Side-chain swaps in an antibody Fv against a DUF5615 protein

The target is a DUF5615 domain-containing protein from Phycisphaerae.

Target sequence: MKVLLDENLPHDLRRLIVGRDCFTVAYMKWNGLTNGKLLATAADAGFDVMLTLDAGIEFQHDVRQLPLSVMIVRARTSDMDDLAPLVPAILQHLAKLEPRSVVKVS

Starting Fv, with VH and VL each numbered sequentially: VH: QVQLQQPGAELVKPGASVKLSCKASGYTNIYAFFHWVKQRPGHGLEWIGEIFAALGVVNYNEKIQKKATLTADKSSSTAFMQLSSLTSEDSAVYYCARYDSKSRTTVWGAGTTVTVSS VL: DILLTQSPAILSVSPGERVSFSCRASQSVLKYLHWYQQRTNGSPRLLIKYATTLVSGIPSRFSGSGSGTDFTLSINSVESEDIANYYCQQTVMTPFTFGSGTKLEIK

Computed backbone of the complex, before any changes:
Amino acid sequence: MKVLLDENLPHDLRRLIVGRDCFTVAYMKWNGLTNGKLLATAADAGFDVMLTLDAGIEFQHDVRQLPLSVMIVRARTSDMDDLAPLVPAILQHLAKLEPRSVVKVS
Amino acid sequence: QVQLQQPGAELVKPGASVKLSCKASGYTNIYAFFHWVKQRPGHGLEWIGEIFAALGVVNYNEKIQKKATLTADKSSSTAFMQLSSLTSEDSAVYYCARYDSKSRTTVWGAGTTVTVSS
Amino acid sequence: DILLTQSPAILSVSPGERVSFSCRASQSVLKYLHWYQQRTNGSPRLLIKYATTLVSGIPSRFSGSGSGTDFTLSINSVESEDIANYYCQQTVMTPFTFGSGTKLEIK
């Protein structure tokens, strides 16, 4: 499973996503892409899911036509203090991930 | 501010094991990695691995033989590294390091000098 | 593994001179390149994080520049307390790696 972390998620989070190939938008050099173009580009590169703090992505796209799955992480901030407690739930949902779906984790 | 306490020295025999400790004290946050770094005399710094104590997540430098086992006790804010099947190549200073969010820097312990000799 | 090549191995300068330390990565590390000072018998001390950010409490004579693969640590007026080994470290991916170091000597 290949996991993309959206630009606003910290780089350190990828080391907690155990058992998956995890990359950041910055590492892929995809900074500044619009959400639609980012999703299409990620799907073309073989990503299965993008993690994001941006809850608005659910309302900007037809979820039945998503090119890959999106996980909306509902943390108060992008700090590791607020993200790390959600990691068990993130991993749990990744293990049960359906293709091209929207999953919310809180 | 975080302080990392390590024992100063360990003298051990070839073939034995040793368990090194790194106790975080002062202001501590359980949501950070403890890192372990080896430095042999006359050599540079070599990253051994890391442990995220709150979740028990461990990452090792796979290039290095599986010499080290990392564990942690989050209730005491202490990280441990066990080194097994010791040889003279394991004689080194072993540092622990950890990011401290309050001071916004990485804090290092003073290191434990392990000497393997018969 | 990402190789970090530091040059030169030894820098020998007079007090008050400007000195620069070079670190080159075998592949892009973005901004995840950090500089450490290690005095004889001391622990490593973080000077610069994320290529350019001076750590609080580090003298302003230290600065960092670069991104991607080529990075520089500079001391704009060397003092005798700066005698040490200097290491770069990348944290873009595991295993994290350090350069071989540059020793700073004062004439």

All complexes described here are models, and the binding outcomes are predicted from them rather than measured.

Q: What does VH F52I+N59Y with VL F96K do to the starting design?

A: It makes a far poorer predicted binder, with no reliable placement on the target. In the parent sequence, VH Phe52 in CDR-H2 rests against target Leu16 and Ala84, while VL Phe96 in CDR-L3 lies against target Arg15, which VH Asn59 only grazes. Isoleucine offers less surface than a ring, and lysine brings positive charge toward an arginine. Either could contribute.

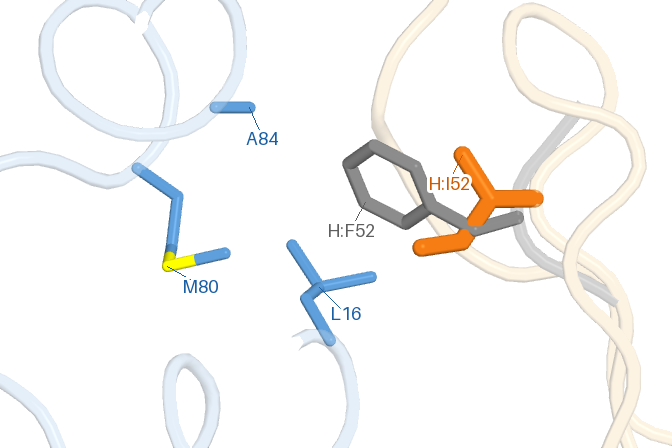
VH F52I is overlaid near target Leu16, Met80 and Ala84, with the old side chain gray, the new one orange and target residues blue. The close-ups each come from a single predicted structure, whose polar contacts are dashed; a bond that most other predictions lack is treated as absent in the text.

Q: How does VH E50T+L55R compare with the parent sequence?

A: This design is a much poorer predicted binder and has no dependable pose. Both positions are in CDR-H2. VH Glu50 forms a salt bridge with target Arg15, which neutral threonine cannot reproduce. VH Leu55 meets target Leu16, Val87 and Pro88, a nonpolar patch likely to suit arginine badly.

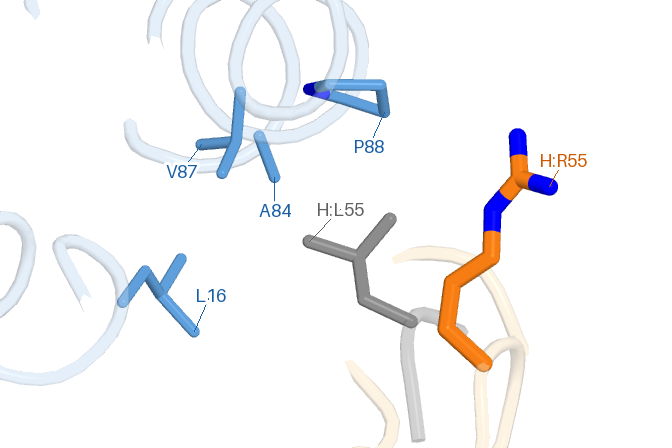
An overlay shows VH L55R beside target Leu16, Ala84, Val87 and Pro88.

Q: What follows from VH F33I+N59V with VL V92I?

A: The result is a far poorer predicted binder whose position is uncertain. VH Phe33 in CDR-H1 normally covers target Arg15 and Leu16, and VL Val92 hydrogen-bonds through backbone atoms to target His11 and Arg14. Losing the ring may matter, but so may the added bulk at VL 92 or the loss of the VH Asn59 amide.

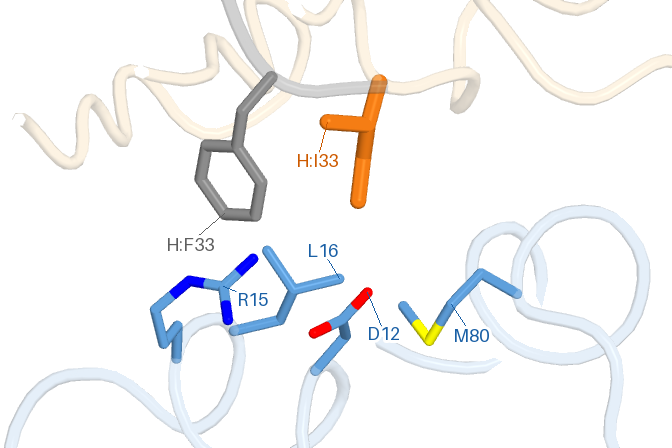
VH F33I appears with target Asp12, Arg15, Leu16 and Met80.

Q: What about VL T91S alone?

A: It is about as good a predicted binder as the parent sequence, which stays in place. VL Thr91 in CDR-L3 only brushes target His11, and serine does the same. The methyl group that is removed seems to contribute little.

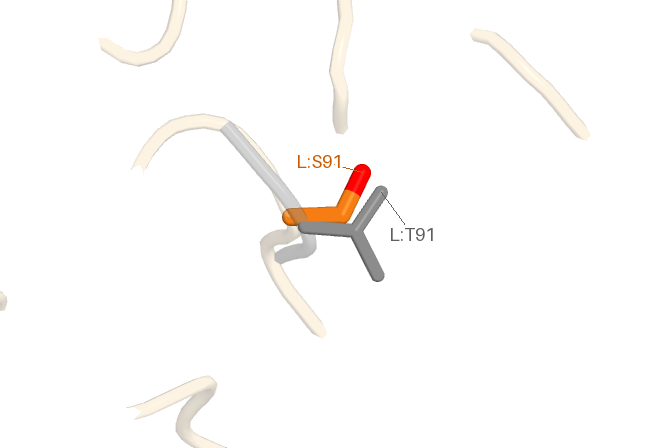
VL T91S is shown with no target residue near enough to draw.

Q: How does the Fv respond to VH F33Y+V57F with VL F96L?

A: It becomes a much poorer predicted binder, and no convincing complex emerges. Tyrosine adds a hydroxyl to the VH 33 ring beside target Arg15 and Leu16. Phenylalanine may crowd the spot where VH Val57 meets target Leu16 and Val18, and leucine replaces the VL 96 ring against target Arg15. Their effects cannot be separated.

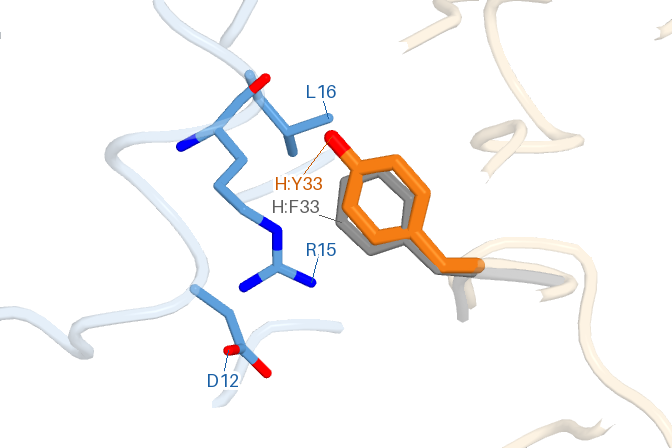
VH F33Y is overlaid beside target Asp12, Arg15 and Leu16.

Q: Where does VH F33L with VL T91S+F96I stand?

A: It is a far poorer predicted binder, without a trustworthy pose. Because VL T91S makes little difference alone, suspicion falls on the other swaps. These replace both phenylalanines that contact target Arg15 with aliphatic side chains, which stay hydrophobic but lack a flat face for an arginine to lie against.

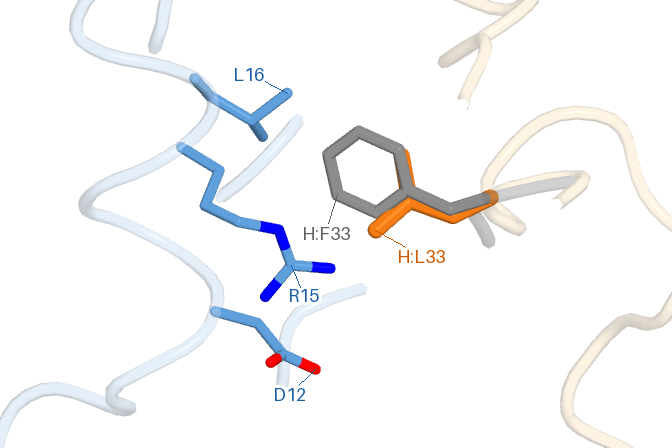
An overlay places VH F33L among target Asp12, Arg15 and Leu16.

Q: What happens with VH N59D and VL Q27I+V92S?

A: The design is a much poorer predicted binder and cannot be placed with confidence. VH Asn59 is at the fringe of target Arg15, and VL Gln27 in CDR-L1 has no consistent contact. Serine could in principle keep the backbone hydrogen bonds of VL Val92 to target His11 and Arg14, so the contacts offer no clear explanation.

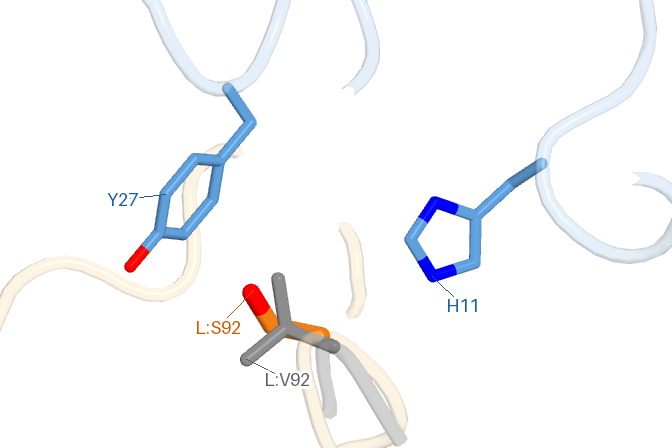
VL V92S is drawn with target His11 and Tyr27.

Q: What comes of VH Y99R+S101T+K102R in CDR-H3?

A: This is a better predicted binder, and it becomes the parent sequence. None of the old residues holds a regular contact with the target. Now VH Arg99 forms a salt bridge with target Asp12, VH Thr101 sits against target Met80, and VH Arg102 pairs with target Asp81. Engaging these acidic residues plausibly outweighs the cost of bringing VH Arg99 near the like charge of target Arg15, though no swap can be credited individually.

Nearby contacts shift too. VH Phe33 reaches target Asp12, VH Leu55 reaches target Ala84, and VH Asn59 hydrogen-bonds to the backbone of target Arg15. VH Asn29 loses its hydrogen bond to target Asp81, VH Tyr31 leaves target Pro85, and VH Glu50 keeps its salt bridge with target Arg15 but no longer nestles against it.

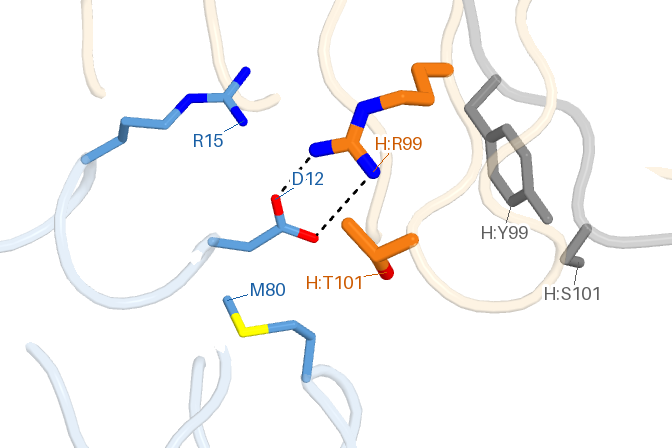
An overlay shows VH Y99R+S101T with target Asp12, Arg15 and Met80.

Q: On this new parent sequence, how does VH F33Q with VL T91Q fare?

A: It is a far poorer predicted binder, with no well-defined pose. VH Phe33 spans target Asp12, Arg15 and Leu16, and flexible, polar glutamine is probably a poor substitute for that broad surface. Glutamine also lengthens VL 91 near target His11, so the cause may be shared.

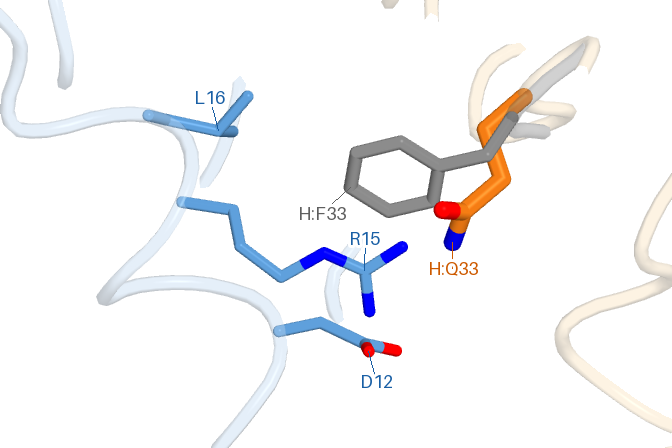
VH F33Q is overlaid near target Asp12, Arg15 and Leu16.

Q: What is the effect of VH E50Q+R99K?

A: A much poorer predicted binder results, and its placement is unreliable. Glutamine resembles VH Glu50 in shape but lacks the charge that pairs with target Arg15. Lysine keeps the charge of VH Arg99 but has less reach and fewer hydrogen-bond donors for target Asp12. Both swaps look conservative, yet each alters a salt-bridge partner.

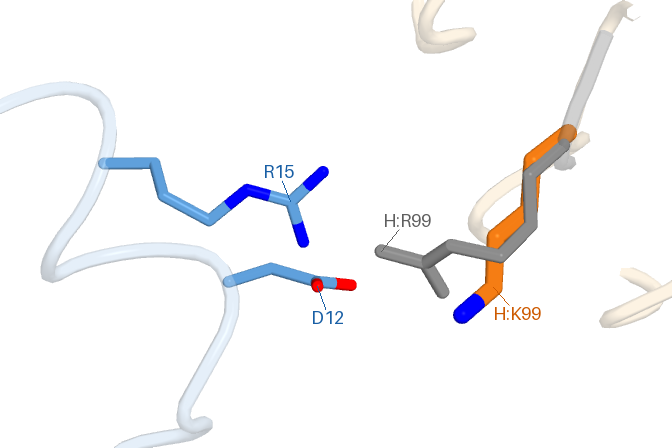
An overlay shows VH R99K beside target Asp12 and Arg15.

Q: How does VH L55F+R102D with VL Y32W turn out?

A: This design is a far poorer predicted binder and yields no credible pose. Aspartate at VH 102 would face target Asp81 with a like charge in place of a salt bridge. The other swaps add bulk where VH Leu55 meets target Ala84 and Val87 and where VL Tyr32 meets target His11. Repulsion and crowding are both plausible.

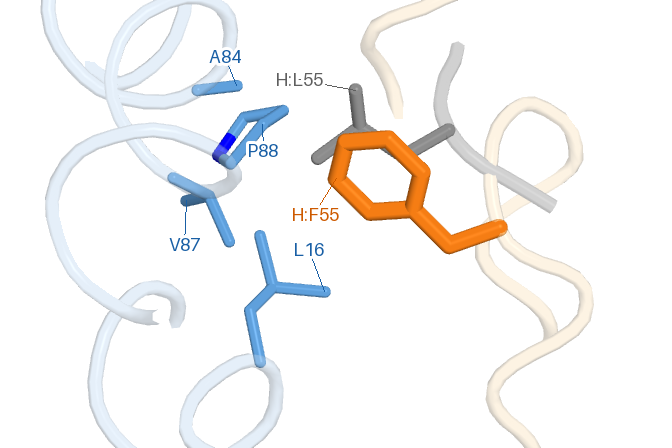
VH L55F appears with target Leu16, Ala84, Val87 and Pro88.

Q: What does VH F34W with VL Y32H bring?

A: It gives a better predicted binder, and both swaps are carried forward. In CDR-L1, the smaller histidine ring lies against target His11 just as tyrosine does. VH 34 in CDR-H1 makes no lasting target contact with either side chain. Tryptophan might support the loop from within, but the contacts do not explain the gain.

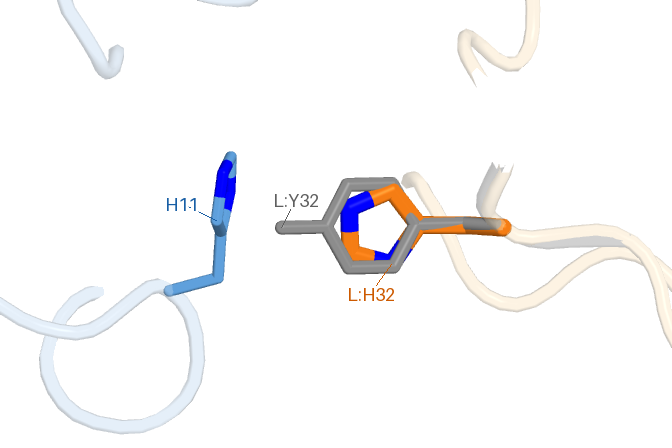
VL Y32H is drawn beside target His11.

Q: What changes with VH V57P alone?

A: The Fv is a much poorer predicted binder. VH Val57 sits firmly against target Leu16, whereas proline only skims target Leu16 and Val18. Proline also restricts the backbone and removes its amide hydrogen, so the loss may reflect an altered CDR-H2 as well as looser hydrophobic contact.

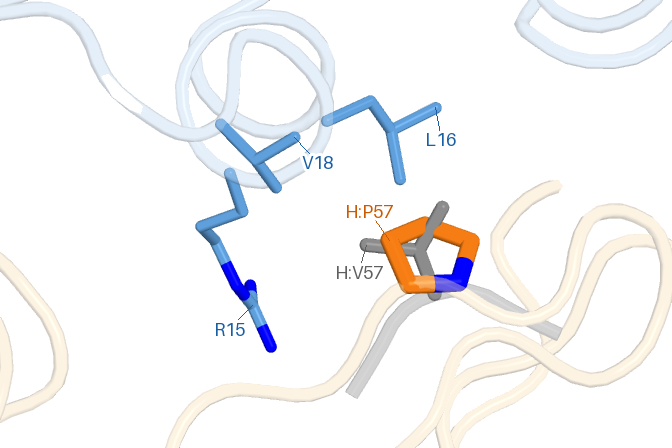
VH V57P is shown with target Arg15, Leu16 and Val18.

Q: How does VH T101M with VL L30V compare?

A: It too is a far poorer predicted binder. Methionine keeps the contact of VH Thr101 with target Met80 and extends to target Asp12, while VH Phe33 loses touch with that aspartate. VL Leu30 covers target Ala26 and Tyr27, but the shorter valine reaches only the tyrosine. Methionine may intrude on a charged site, valine may leave a gap, or both.

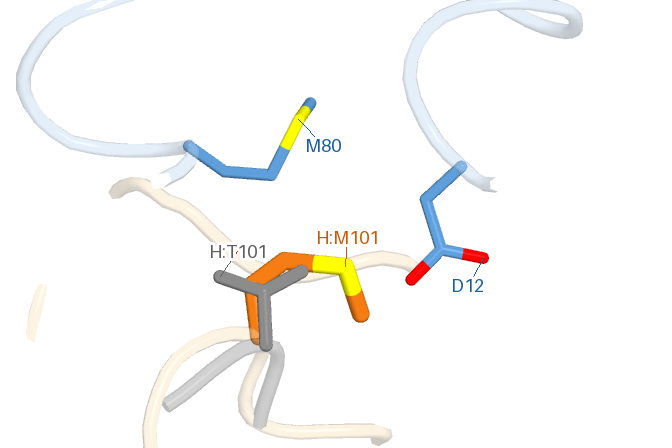
VH T101M appears beside target Asp12 and Met80.

Q: What does VL F96D do by itself?

A: It produces a better predicted binder, which takes over as the parent sequence. The phenylalanine ring against target Arg15 gives way to an aspartate that forms a salt bridge with it. VH Glu50 again lies close against that arginine, and VL Thr91 gains backbone hydrogen bonds with target Arg14 and Arg15.

Charge pairing probably suits this spot better than a ring does, and it may offset the nearby positive charge of VH Arg99. The lysine, leucine and isoleucine in earlier designs could offer no such pairing.

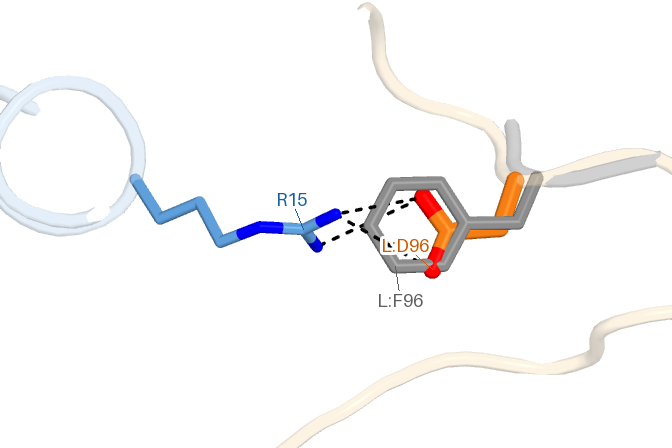
VL F96D is drawn with target Arg15.

Q: What is the outcome of VL Q27I+L30I+H32A?

A: The design is a comparable predicted binder, so these CDR-L1 swaps are not kept. VL Gln27 by now hydrogen-bonds to target Tyr27, and isoleucine trades that bond for nonpolar contact. VL Ile30 covers target Ala26 and Tyr27 as leucine does, while VL Ala32 loses the contact with target His11. This edge seems tolerant, although gains and losses could be cancelling.

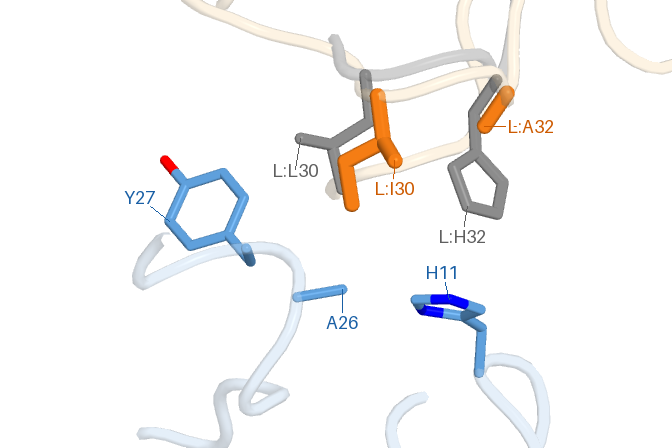
VL L30I+H32A is shown with target His11, Ala26 and Tyr27.

The best design overall carries VH F34W+Y99R+S101T+K102R and VL Y32H+F96D. It is a far better predicted binder than the starting Fv, and its interface is modeled with confidence.

Final sequence: VH: QVQLQQPGAELVKPGASVKLSCKASGYTNIYAFWHWVKQRPGHGLEWIGEIFAALGVVNYNEKIQKKATLTADKSSSTAFMQLSSLTSEDSAVYYCARRDTRSRTTVWGAGTTVTVSS VL: DILLTQSPAILSVSPGERVSFSCRASQSVLKHLHWYQQRTNGSPRLLIKYATTLVSGIPSRFSGSGSGTDFTLSINSVESEDIANYYCQQTVMTPDTFGSGTKLEIK

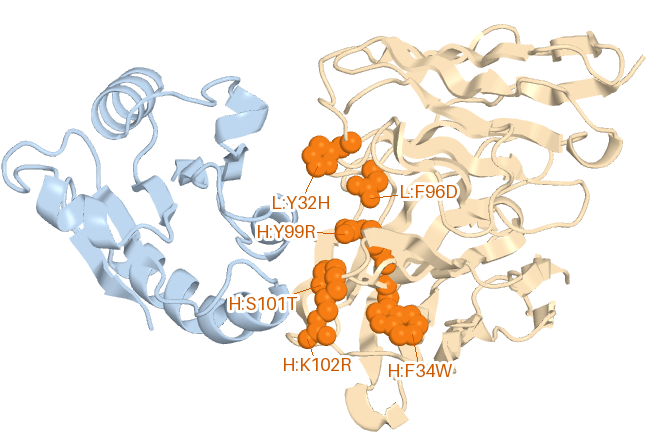
The whole final complex shows the target in pale blue and the binder in pale orange, with side chains that differ from the start as orange spheres.

The predictions favor a binder that matches the charges on the target's helices. Target Arg15 is central, with acidic partners at VH Glu50 and VL Asp96, the ring of VH Phe33 alongside and a hydrogen bond from VH Asn59. Arginines at VH 99 and 102 complement target Asp12 and Asp81, and compact VH Thr101 meets target Met80.

Beside these charges, the models favor hydrophobic cover. VH Phe52, Leu55 and Val57 together span target Leu16, Met80, Ala84, Val87 and Pro88. Leucine or isoleucine at VL 30 covers target Ala26 and Tyr27, while VL 91 and 92 supply backbone hydrogen bonds along target His11, Arg14 and Arg15.

The predictions argue most directly against proline at VH 57. They also caution against replacing VH Phe33, neutralizing VH Glu50, facing target Arg15 or Asp81 with a like charge at VL 96 or VH 102, and putting charge or extra bulk at VH 55. Those warnings are less certain, because each comes from designs with several swaps.